User: An arginine on one helix of my target lies against loops from both chains of an antibody Fv. What does the site around it want from a binder? The target is an ANTAR domain-containing protein from Halomonadaceae.

Target sequence: MLIDDAIREASRLLASLRSMRATQEVVDEAELALSALEHGNPSHHTLDFVADALERIDANLPHGALAGFVRVRIRTMAGIVTAMQDDAPTPPPAA

Starting Fv: VH: QVQLVQSGAEVKKPGASVKVSCKAFGYTFTKHYIHWVRQAPGQGLEWVGWINPSDGETNYAQKFQGRVTMTRDTSISTAYMELSRLRSDDTAVYYCARQRWLNTPLNIWGQGTMVTVSS VL: DIQMTQSPSSVSASVGDRVTIACRASESSENPLNWYQQRPGKAPQLLIYAVDKLKSGVPSRFSGSGSGTDFTLTINSLQPEDFATYYCQQYYGGRATFGGGTKLEIK

The two are predicted to dock like this:
């Protein structure tokens, strides 16, 4: 299930961020994103929160091979979050 | 229902310009990039560029730099691609496609707009 | 600029066959590879994202794999509805790059 995939990728991301000794701000963002997903059946608003967190994490990583590996995880998770939003039964707000 | 609906087919002469529209439904227009991808008859997919609807920032393939302009009107959730100084080899189906953020896939595509450039 | 090479450019196969389509990038990217299916006369549709994740509604007979510069799409037990052209795609420097496509024809 997509939610299980999202939780698994968030956990792997968090572990990767801790292993590379990312800033506490970045680690906190990943912890909040994982917690939001662990409530199950996330709303569009919750998925937007997770996506915004992923964007901030990606923007705050240094360049280099280790961060490049972590960015692949971030971008994989962003794809899963996008798929979850497309499958959600609640329509987005009107523009 | 999340979808992108494009304007109808166009027939143009060489040297003219064409402006194709792409109207978004069912999602927050300013939170997603809009890409334009074209496909000449019998050919593969060719990336033209993207626009970020939130601030109007654009990025064009080098091949189209100077001939393409991408704009949007957030009040009607619509993206536009204008291609000027048309040539016969610009004959193609032009697609708009949505990208959520970062480097995520093109997950929703418009139906395509046929642009024919002939004398 | 980055090149994406698909092989074969076309393939004929029978219903029930296993088909493998290759995609090779001229250099590695920090971005996951995506696959799109385009049925005749239709717009492309996302098939696989992040190398090996199936878009919702895509049958499990489709799978993706690979890393670095070498990626594959596999269709197990080919069905008549799988007649289409398949494109790989990655981002480089914010720009999208597509493979040349592989046309799958049913014998």
């Amino acid at each position: 299930m997509l939610i299980d995939d999202a939780i698994r990728e968030a956990s792997r991301l968090l572990a990767s961020l801790r292993s590379m000794r990312a800033t506490q701000e970045v680690v906190d963002e990943a912890e909040l994103a994982l917690s939001a997903l662990e409530h199950g059946n996330p709303s569009h608003h919750t998925l937007d929160f997770v996506a915004d967190a992923l964007e901030r994490i990606d923007a705050n990583l240094p360049h280099g091979a280790l961060a490049g590996f972590v960015r692949v995880r971030i971008r994989t998770m962003a794809g899963i979050v996008t798929a979850m939003q497309d499958d959600a039964p609640t329509p987005p707000p009107a523009a | 229902q999340v979808q992108l609906v494009q304007s109808g087919a166009e027939v143009k002469k060489p040297g003219a310009s064409v402006k194709v529209s792409c109207k978004a439904f069912g999602y927050t227009f300013t939170k997603h990039y809009i890409h334009w991808v074209r496909q000449a008859p019998g050919q593969g997919l060719e990336w033209v560029g993207w626009i970020n609807p939130s601030d109007g920032e654009t990025n064009y393939a080098q091949k189209f730099q100077g001939r393409v302009t991408m704009t949007r009107d957030t009040s009607i959730s619509t993206a536009y691609m204008e291609l000027s100084r048309l040539r016969s080899d610009d004959t193609a189906v032009y697609y708009c496609a949505r990208q959520r953020w970062l480097n995520t896939p093109l997950n929703i595509w418009g139906q395509g707009t046929m642009v024919t450039v002939s004398s | 600029d980055i090149q994406m090479t698909q092989s074969p450019s076309s393939v004929s196969a029978s219903v029930g066959d296993r088909v493998t389509i290759a995609c090779r990038a001229s250099e590695s990217s920090e971005n996951p590879l995506n696959w799109y299916q385009q049925r005749p006369g239709k717009a492309p549709q996302l098939l696989i994202y992040a190398v090996d994740k199936l878009k919702s509604g895509v049958p499990s007979r489709f799978s993706g794999s690979g890393s670095g510069t070498d990626f594959t799409l596999t269709i197990n037990s080919l069905q008549p509805e799988d007649f289409a052209t398949y494109y790989c795609q990655q981002y480089y420097g914010g720009r999208a790059t597509f493979g040349g496509g592989t046309k799958l024809e049913i014998k």

Expert: That is target Arg75, with each chain numbered sequentially rather than by an antibody scheme. All structures and effects on binding here come from a computational model's assessment of the interface, not from measurement.

At the start, heavy Asn103 and light Pro32 rest against this arginine, light Asn31 hydrogen-bonds to it, and light Glu30 forms a salt bridge with it. Elsewhere the charges are reversed: heavy Lys31, Arg98 and Arg100 pair with target Asp52, Asp86 and Asp48, respectively.

User: What do light Glu30→Asp in CDR-L1 and light Tyr91→Leu in CDR-L3 do?

Expert: They give a large predicted gain, and this variant becomes the working design. Light Glu30 contacts target Gly68 and Arg75, whereas the shorter aspartate pairs its charge with target Arg71 and hydrogen-bonds to His63. Neither residue at light 91 keeps a stable contact.

Heavy Trp101 also gains a hydrogen bond to target Asp58, and heavy Asn103 trades packing for a backbone hydrogen bond to target Arg75. Heavy Val2 meets target Asp86 as heavy Asn107 releases it, and light Tyr49 leaves target Ile80. The aspartate may seat the Fv better, but neither replacement is tested alone.

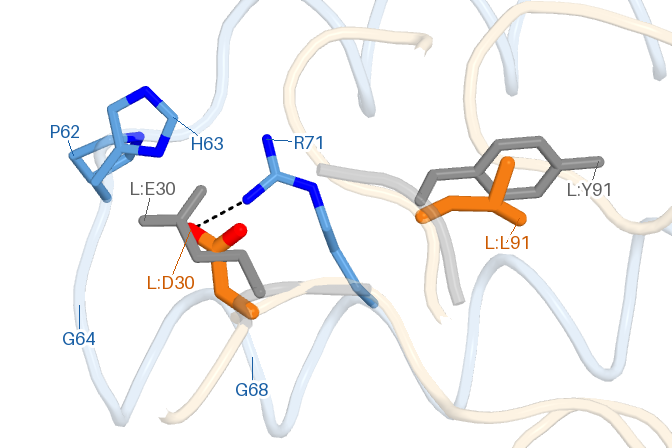
Light Glu30→Asp and Tyr91→Leu near target His63, Gly68 and Arg71, with the old binder laid onto the new pose, old side chains gray, new ones orange and target residues blue. These views use one predicted model apiece and draw its polar contacts as dashes; the text goes by what most predictions agree on, which may be fewer bonds.

User: And light Ser56→Ile, in CDR-L2?

Expert: This is a better predicted binder, so the isoleucine joins the working design. The serine, which hydrogen-bonds to target Asp87 in the starting complex, has no lasting partner by this stage. Isoleucine only grazes target Leu2 and Ala83. A nonpolar side chain may suit those neighbours, though such faint contacts explain little.

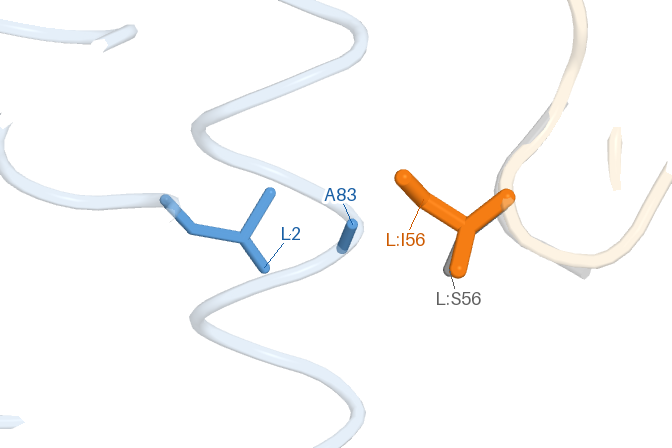
Light Ser56→Ile beside target Leu2 and Ala83.

User: How about heavy Gly26→Thr in CDR-H1 with heavy Asn103→Asp in CDR-H3?

Expert: The pair is far inferior by the score and is not kept. The threonine packs more closely on target Thr90, and the aspartate exchanges the backbone hydrogen bond to target Arg75 for packing and a salt bridge. However, light Asp30 and Pro32 both lose hold of target Arg71. A new charge pair may not repay what is disturbed nearby.

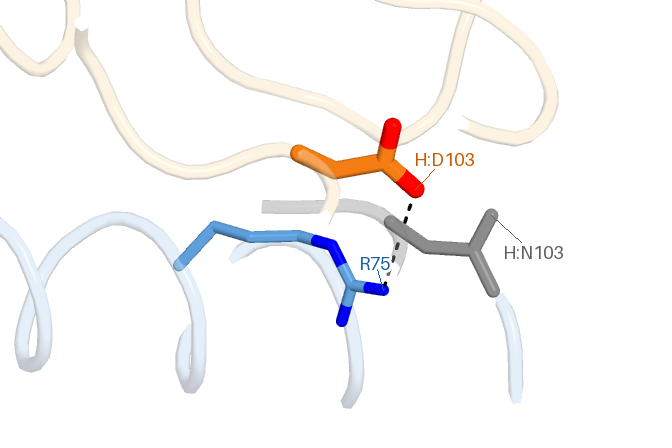
Heavy Asn103→Asp with target Arg75.

User: What happens with heavy Trp101→Tyr in CDR-H3 and light Asp30→Leu?

Expert: They are expected to reduce affinity sharply. In the working design, heavy Trp101 lies against target Leu54, Glu55, Asp58, Ile74 and Ala78, while light Asp30 bonds with target His63, Arg71 and the backbone of Gly64. The variant cannot be placed reliably, so its contacts are unknown. Tyrosine offers a smaller ring, and leucine cannot make the aspartate's polar bonds; either could matter.

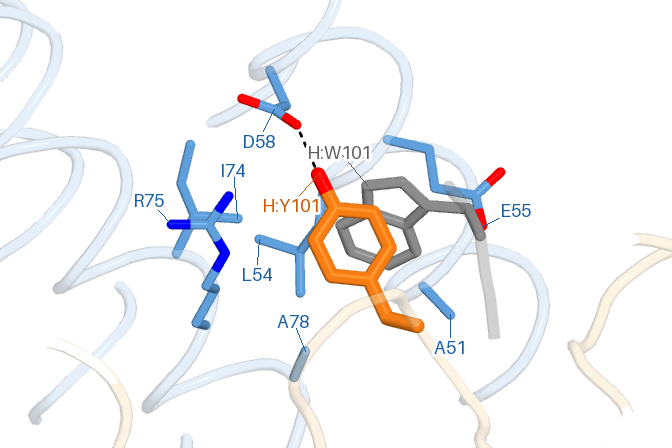
Heavy Trp101→Tyr among target Leu54, Glu55, Asp58, Ile74 and Ala78.

User: Suppose CDR-H3 takes heavy Arg100→Gly and Trp101→Arg.

Expert: That brings a large predicted loss. Glycine gives up the salt bridge to target Asp52 and merely brushes Thr82. The new arginine pairs with target Asp48, Asp52 and Glu55, but the Fv shifts, and heavy Leu102 takes over part of the tryptophan's surface. Light-chain contacts with target Arg71 disappear, as does the bond from heavy Asn103 to target Arg75. The added salt bridges apparently cannot compensate.

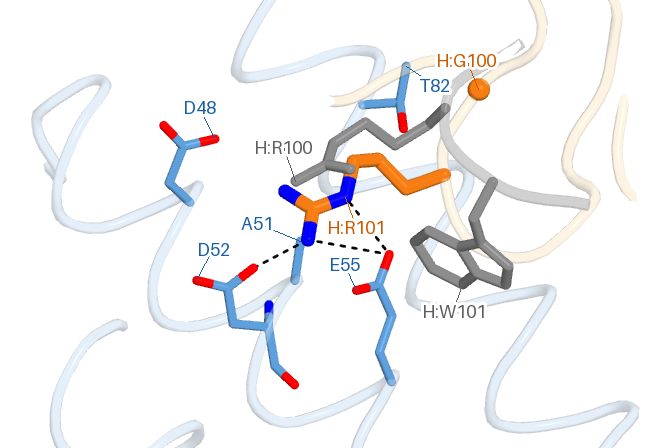
Heavy Arg100→Gly and Trp101→Arg near target Asp48, Asp52, Glu55 and Thr82, with the old binder laid onto the new pose.

User: What of heavy Leu102→Tyr in CDR-H3 plus light Lys53→Leu in CDR-L2?

Expert: The combination is predicted to be strongly deleterious. Heavy Leu102 only skims target Asp58 and Arg75, and light Lys53 leans on target Thr76. No dependable arrangement emerges for the variant, leaving it unclear whether the added ring or the lost charge is responsible.

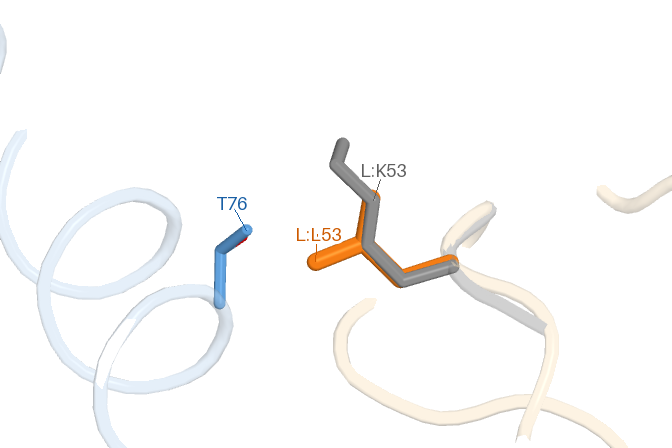
Light Lys53→Leu by target Thr76, with the variant laid onto the working design's pose.

User: And heavy Leu102→Phe with heavy Asn107→Thr, both in CDR-H3?

Expert: This is a much poorer predicted binder, with an uncertain placement. Both original residues touch the target only lightly, heavy Asn107 at target Thr82, so their contacts do not explain the result.

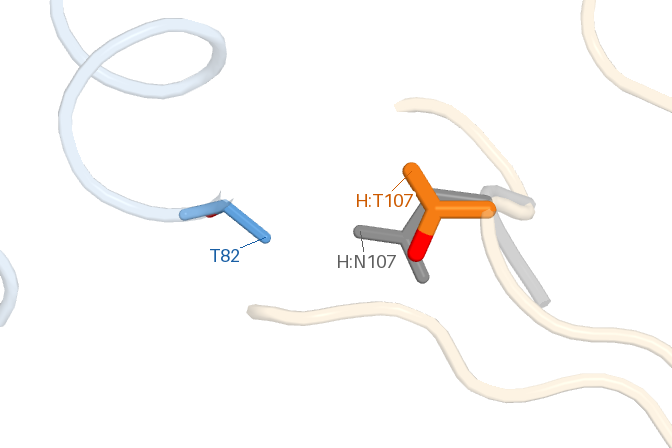
Heavy Asn107→Thr by target Thr82, with the variant superposed on the working design's pose.

User: How does heavy Trp101→Tyr fare alongside heavy Pro105→Glu, in the same loop?

Expert: It is far inferior by the score. The tryptophan's broad ring system is gone, along with a proline that just reaches target Arg75, and the modelled complex is too uncertain to read. Proline restricts the backbone, so its removal may loosen CDR-H3, but the two effects cannot be separated.

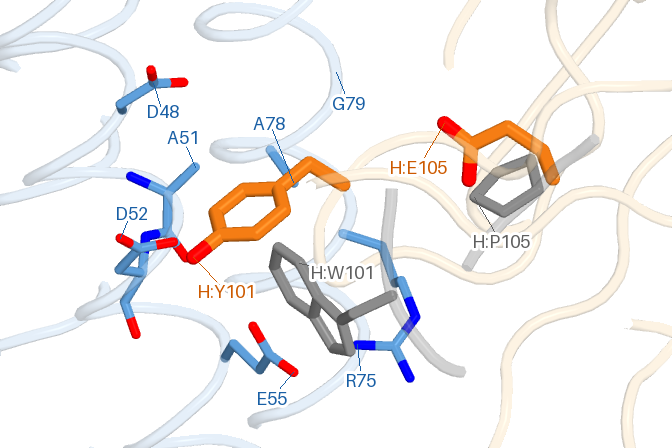
Heavy Trp101→Tyr and Pro105→Glu, laid onto the working design's pose, near target Glu55, Arg75 and Ala78.

User: What does heavy Leu102→Arg do alone?

Expert: It causes a large predicted loss. The leucine's glancing contacts give way to an arginine with no consistent partner, and neighbouring heavy Trp101 stops packing against target Asp58. Since the tyrosine and phenylalanine variants also fare badly, leucine's smaller size may help the loop fit here.

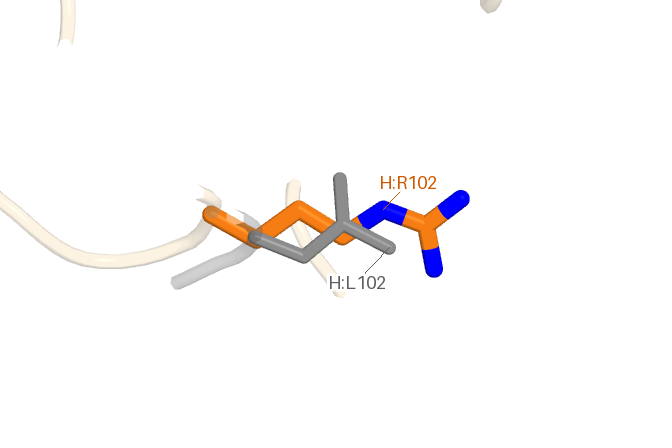
Heavy Leu102→Arg, with no target residue close enough to be drawn.

User: And heavy Asn103→Tyr alone?

Expert: Affinity is expected to fall steeply. The asparagine makes a backbone hydrogen bond to target Arg75, while the tyrosine variant has no trustworthy pose. Together with the aspartate variant, this suggests that a small, neutral side chain helps position that backbone.

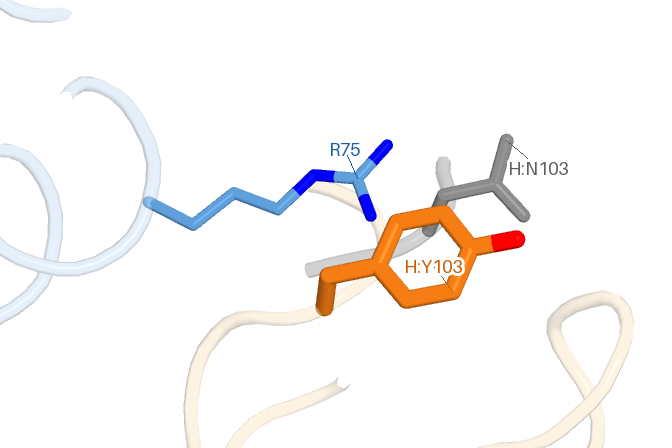
Heavy Asn103→Tyr with target Arg75.

User: What about heavy Trp101→Val with light Pro32→Ala in CDR-L1?

Expert: Together they are predicted to be highly deleterious. Light Pro32 nestles against target Arg71, Val72 and Arg75, and heavy Trp101 reaches from target Leu54 to Ala78. Both replacements are nonpolar but smaller and plausibly leave gaps, although the variant's contacts cannot be established.

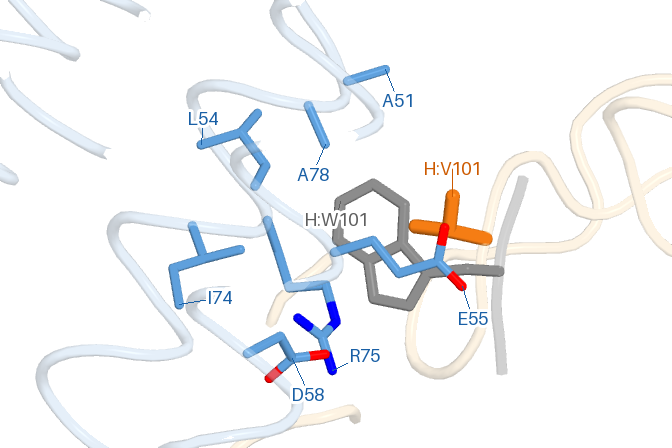
Heavy Trp101→Val, laid onto the working design's pose, among target Leu54, Asp58, Ile74 and Ala78.

User: Take heavy Ile108→Trp in CDR-H3 and light Ala50→Tyr in CDR-L2.

Expert: The result is a far poorer predicted binder. Heavy Ile108 sits at the edge of target Asp86, and light Ala50 lightly meets target Val72, Arg75 and Thr76. Slight contact need not mean spare room: the large rings may crowd the interface, though there is no reliable pose to confirm it.

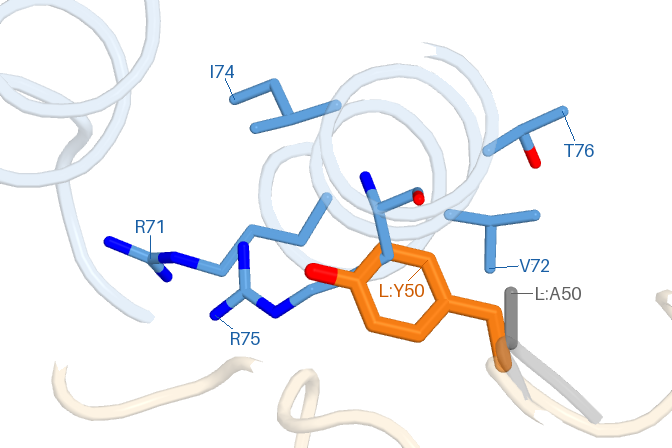
Light Ala50→Tyr, laid onto the working design's pose, near target Val72, Arg75 and Thr76.

User: What follows from heavy Arg100→Asn with heavy Trp101→Lys?

Expert: A large loss is predicted. The asparagine hydrogen-bonds to target Thr82 in place of the salt bridge to Asp52, and the lysine scarcely reaches target Glu55. The Fv shifts, bringing heavy Leu102 onto target Leu54, Glu55 and Asp58, while heavy Asn103 and Thr104 lose contacts with target Arg75. Leucine seems an inadequate substitute on that surface.

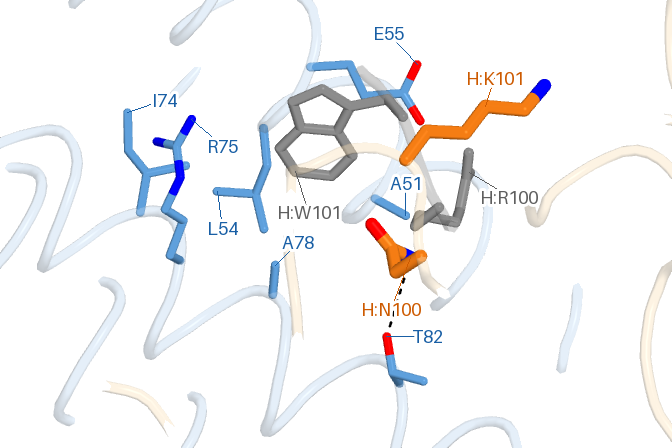
Heavy Arg100→Asn and Trp101→Lys near target Leu54, Glu55, Arg75 and Thr82.

User: And heavy Lys31→Arg in CDR-H1 with heavy Trp101→Arg?

Expert: By the score, this variant is greatly inferior. Heavy Arg31 keeps the lysine's salt bridge to target Asp52 and adds Asp48, while heavy Arg101 pairs with target Asp52 and Glu55. Yet the pose moves, heavy Arg100 loses target Asp52, and heavy Asn103 and Thr104 lose contacts with target Arg75. The arginines may compete for the same acids while leaving the tryptophan's packing unreplaced.

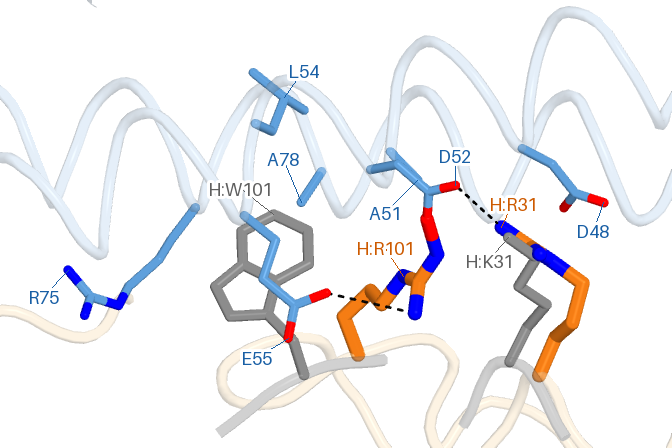
Heavy Lys31→Arg and Trp101→Arg near target Asp48, Asp52 and Glu55.

User: What does heavy Trp101→Lys do by itself?

Expert: It is expected to reduce affinity greatly. The tryptophan's packing and its hydrogen bond to target Asp58 are removed, and no convincing pose remains. This isolates the position: a flexible, charged chain apparently cannot stand in for the broad, flat ring, even with acidic target residues close by.

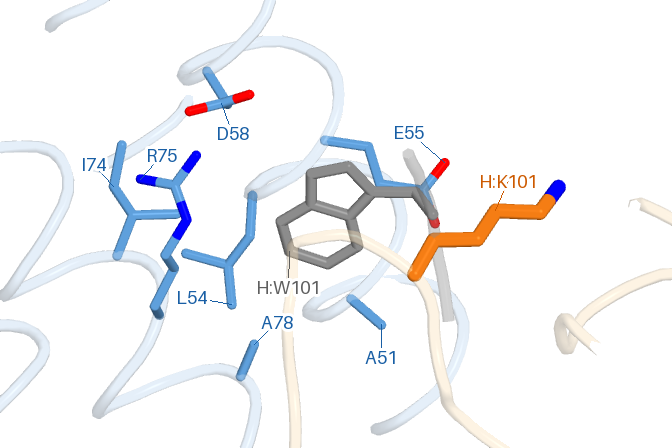
Heavy Trp101→Lys among target Leu54, Glu55, Asp58, Ile74 and Ala78.

User: And heavy Arg100→Met by itself?

Expert: The predicted loss is large. Methionine is also long but cannot form the arginine's salt bridge with target Asp52, and the variant's placement is doubtful. Positive charge probably matters here, which fits the glycine and asparagine variants too.

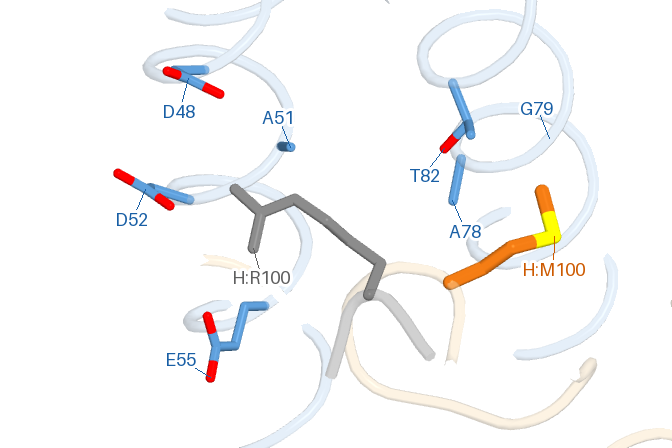
Heavy Arg100→Met, laid onto the working design's pose, near target Asp48, Asp52 and Thr82.

User: How about heavy Gly26→Thr with light Ala50→Trp?

Expert: That pair is predicted to be strongly deleterious. Heavy Gly26 makes only a marginal contact with target Thr90, light Ala50 faces the helix carrying target Arg75, and the new contacts are unresolved. Crowding at light 50 would fit the tyrosine variant as well, but the threonine also appears in another losing pair, so the cause stays open.

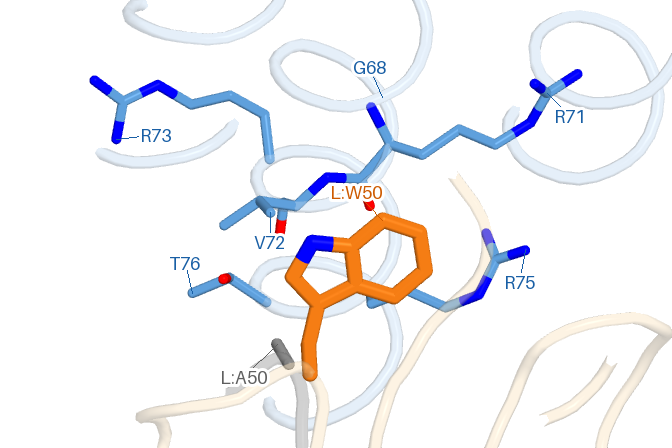
Light Ala50→Trp, laid onto the working design's pose, near target Val72, Arg75 and Thr76.

User: Which design comes out best overall?

Expert: It is the working design carrying light Glu30→Asp, Ser56→Ile and Tyr91→Leu, with the heavy chain unchanged. It is a far better predicted binder than the start, and its interface is modelled with confidence.

Final Fv: VH: QVQLVQSGAEVKKPGASVKVSCKAFGYTFTKHYIHWVRQAPGQGLEWVGWINPSDGETNYAQKFQGRVTMTRDTSISTAYMELSRLRSDDTAVYYCARQRWLNTPLNIWGQGTMVTVSS VL: DIQMTQSPSSVSASVGDRVTIACRASESSDNPLNWYQQRPGKAPQLLIYAVDKLKIGVPSRFSGSGSGTDFTLTINSLQPEDFATYYCQQLYGGRATFGGGTKLEIK

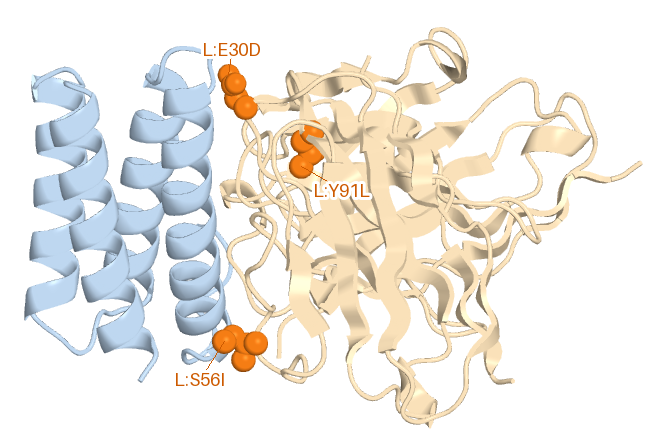
The whole final complex, with the target pale blue, the binder pale orange and side chains that differ from the start as orange spheres.

User: So what does this target want from a binder?

Expert: The predictions favor tryptophan at heavy 101, covering target Leu54, Ile74 and Ala78 while hydrogen-bonding to Asp58. Positive side chains flank it: heavy Lys31 and Arg100 meet target Asp52, and heavy Arg98 meets target Asp86.

Around target Arg75, the favored design keeps heavy Asn103 and light Asn31 for hydrogen bonds, with heavy Thr104, light Pro32 and light Tyr49 for packing, though not all of these are varied. A short acid at light 30, introduced together with light Leu91, suits target Arg71 and His63, and isoleucine is preferred to serine at light 56.

The predictions argue against trading heavy Trp101 for smaller or charged residues, neutralizing heavy Arg100, or enlarging heavy Leu102 or Asn103. Large rings at light 50 also look unfavorable, on evidence from paired replacements only. Above all, they favor preserving the existing fit over adding salt bridges that disturb it.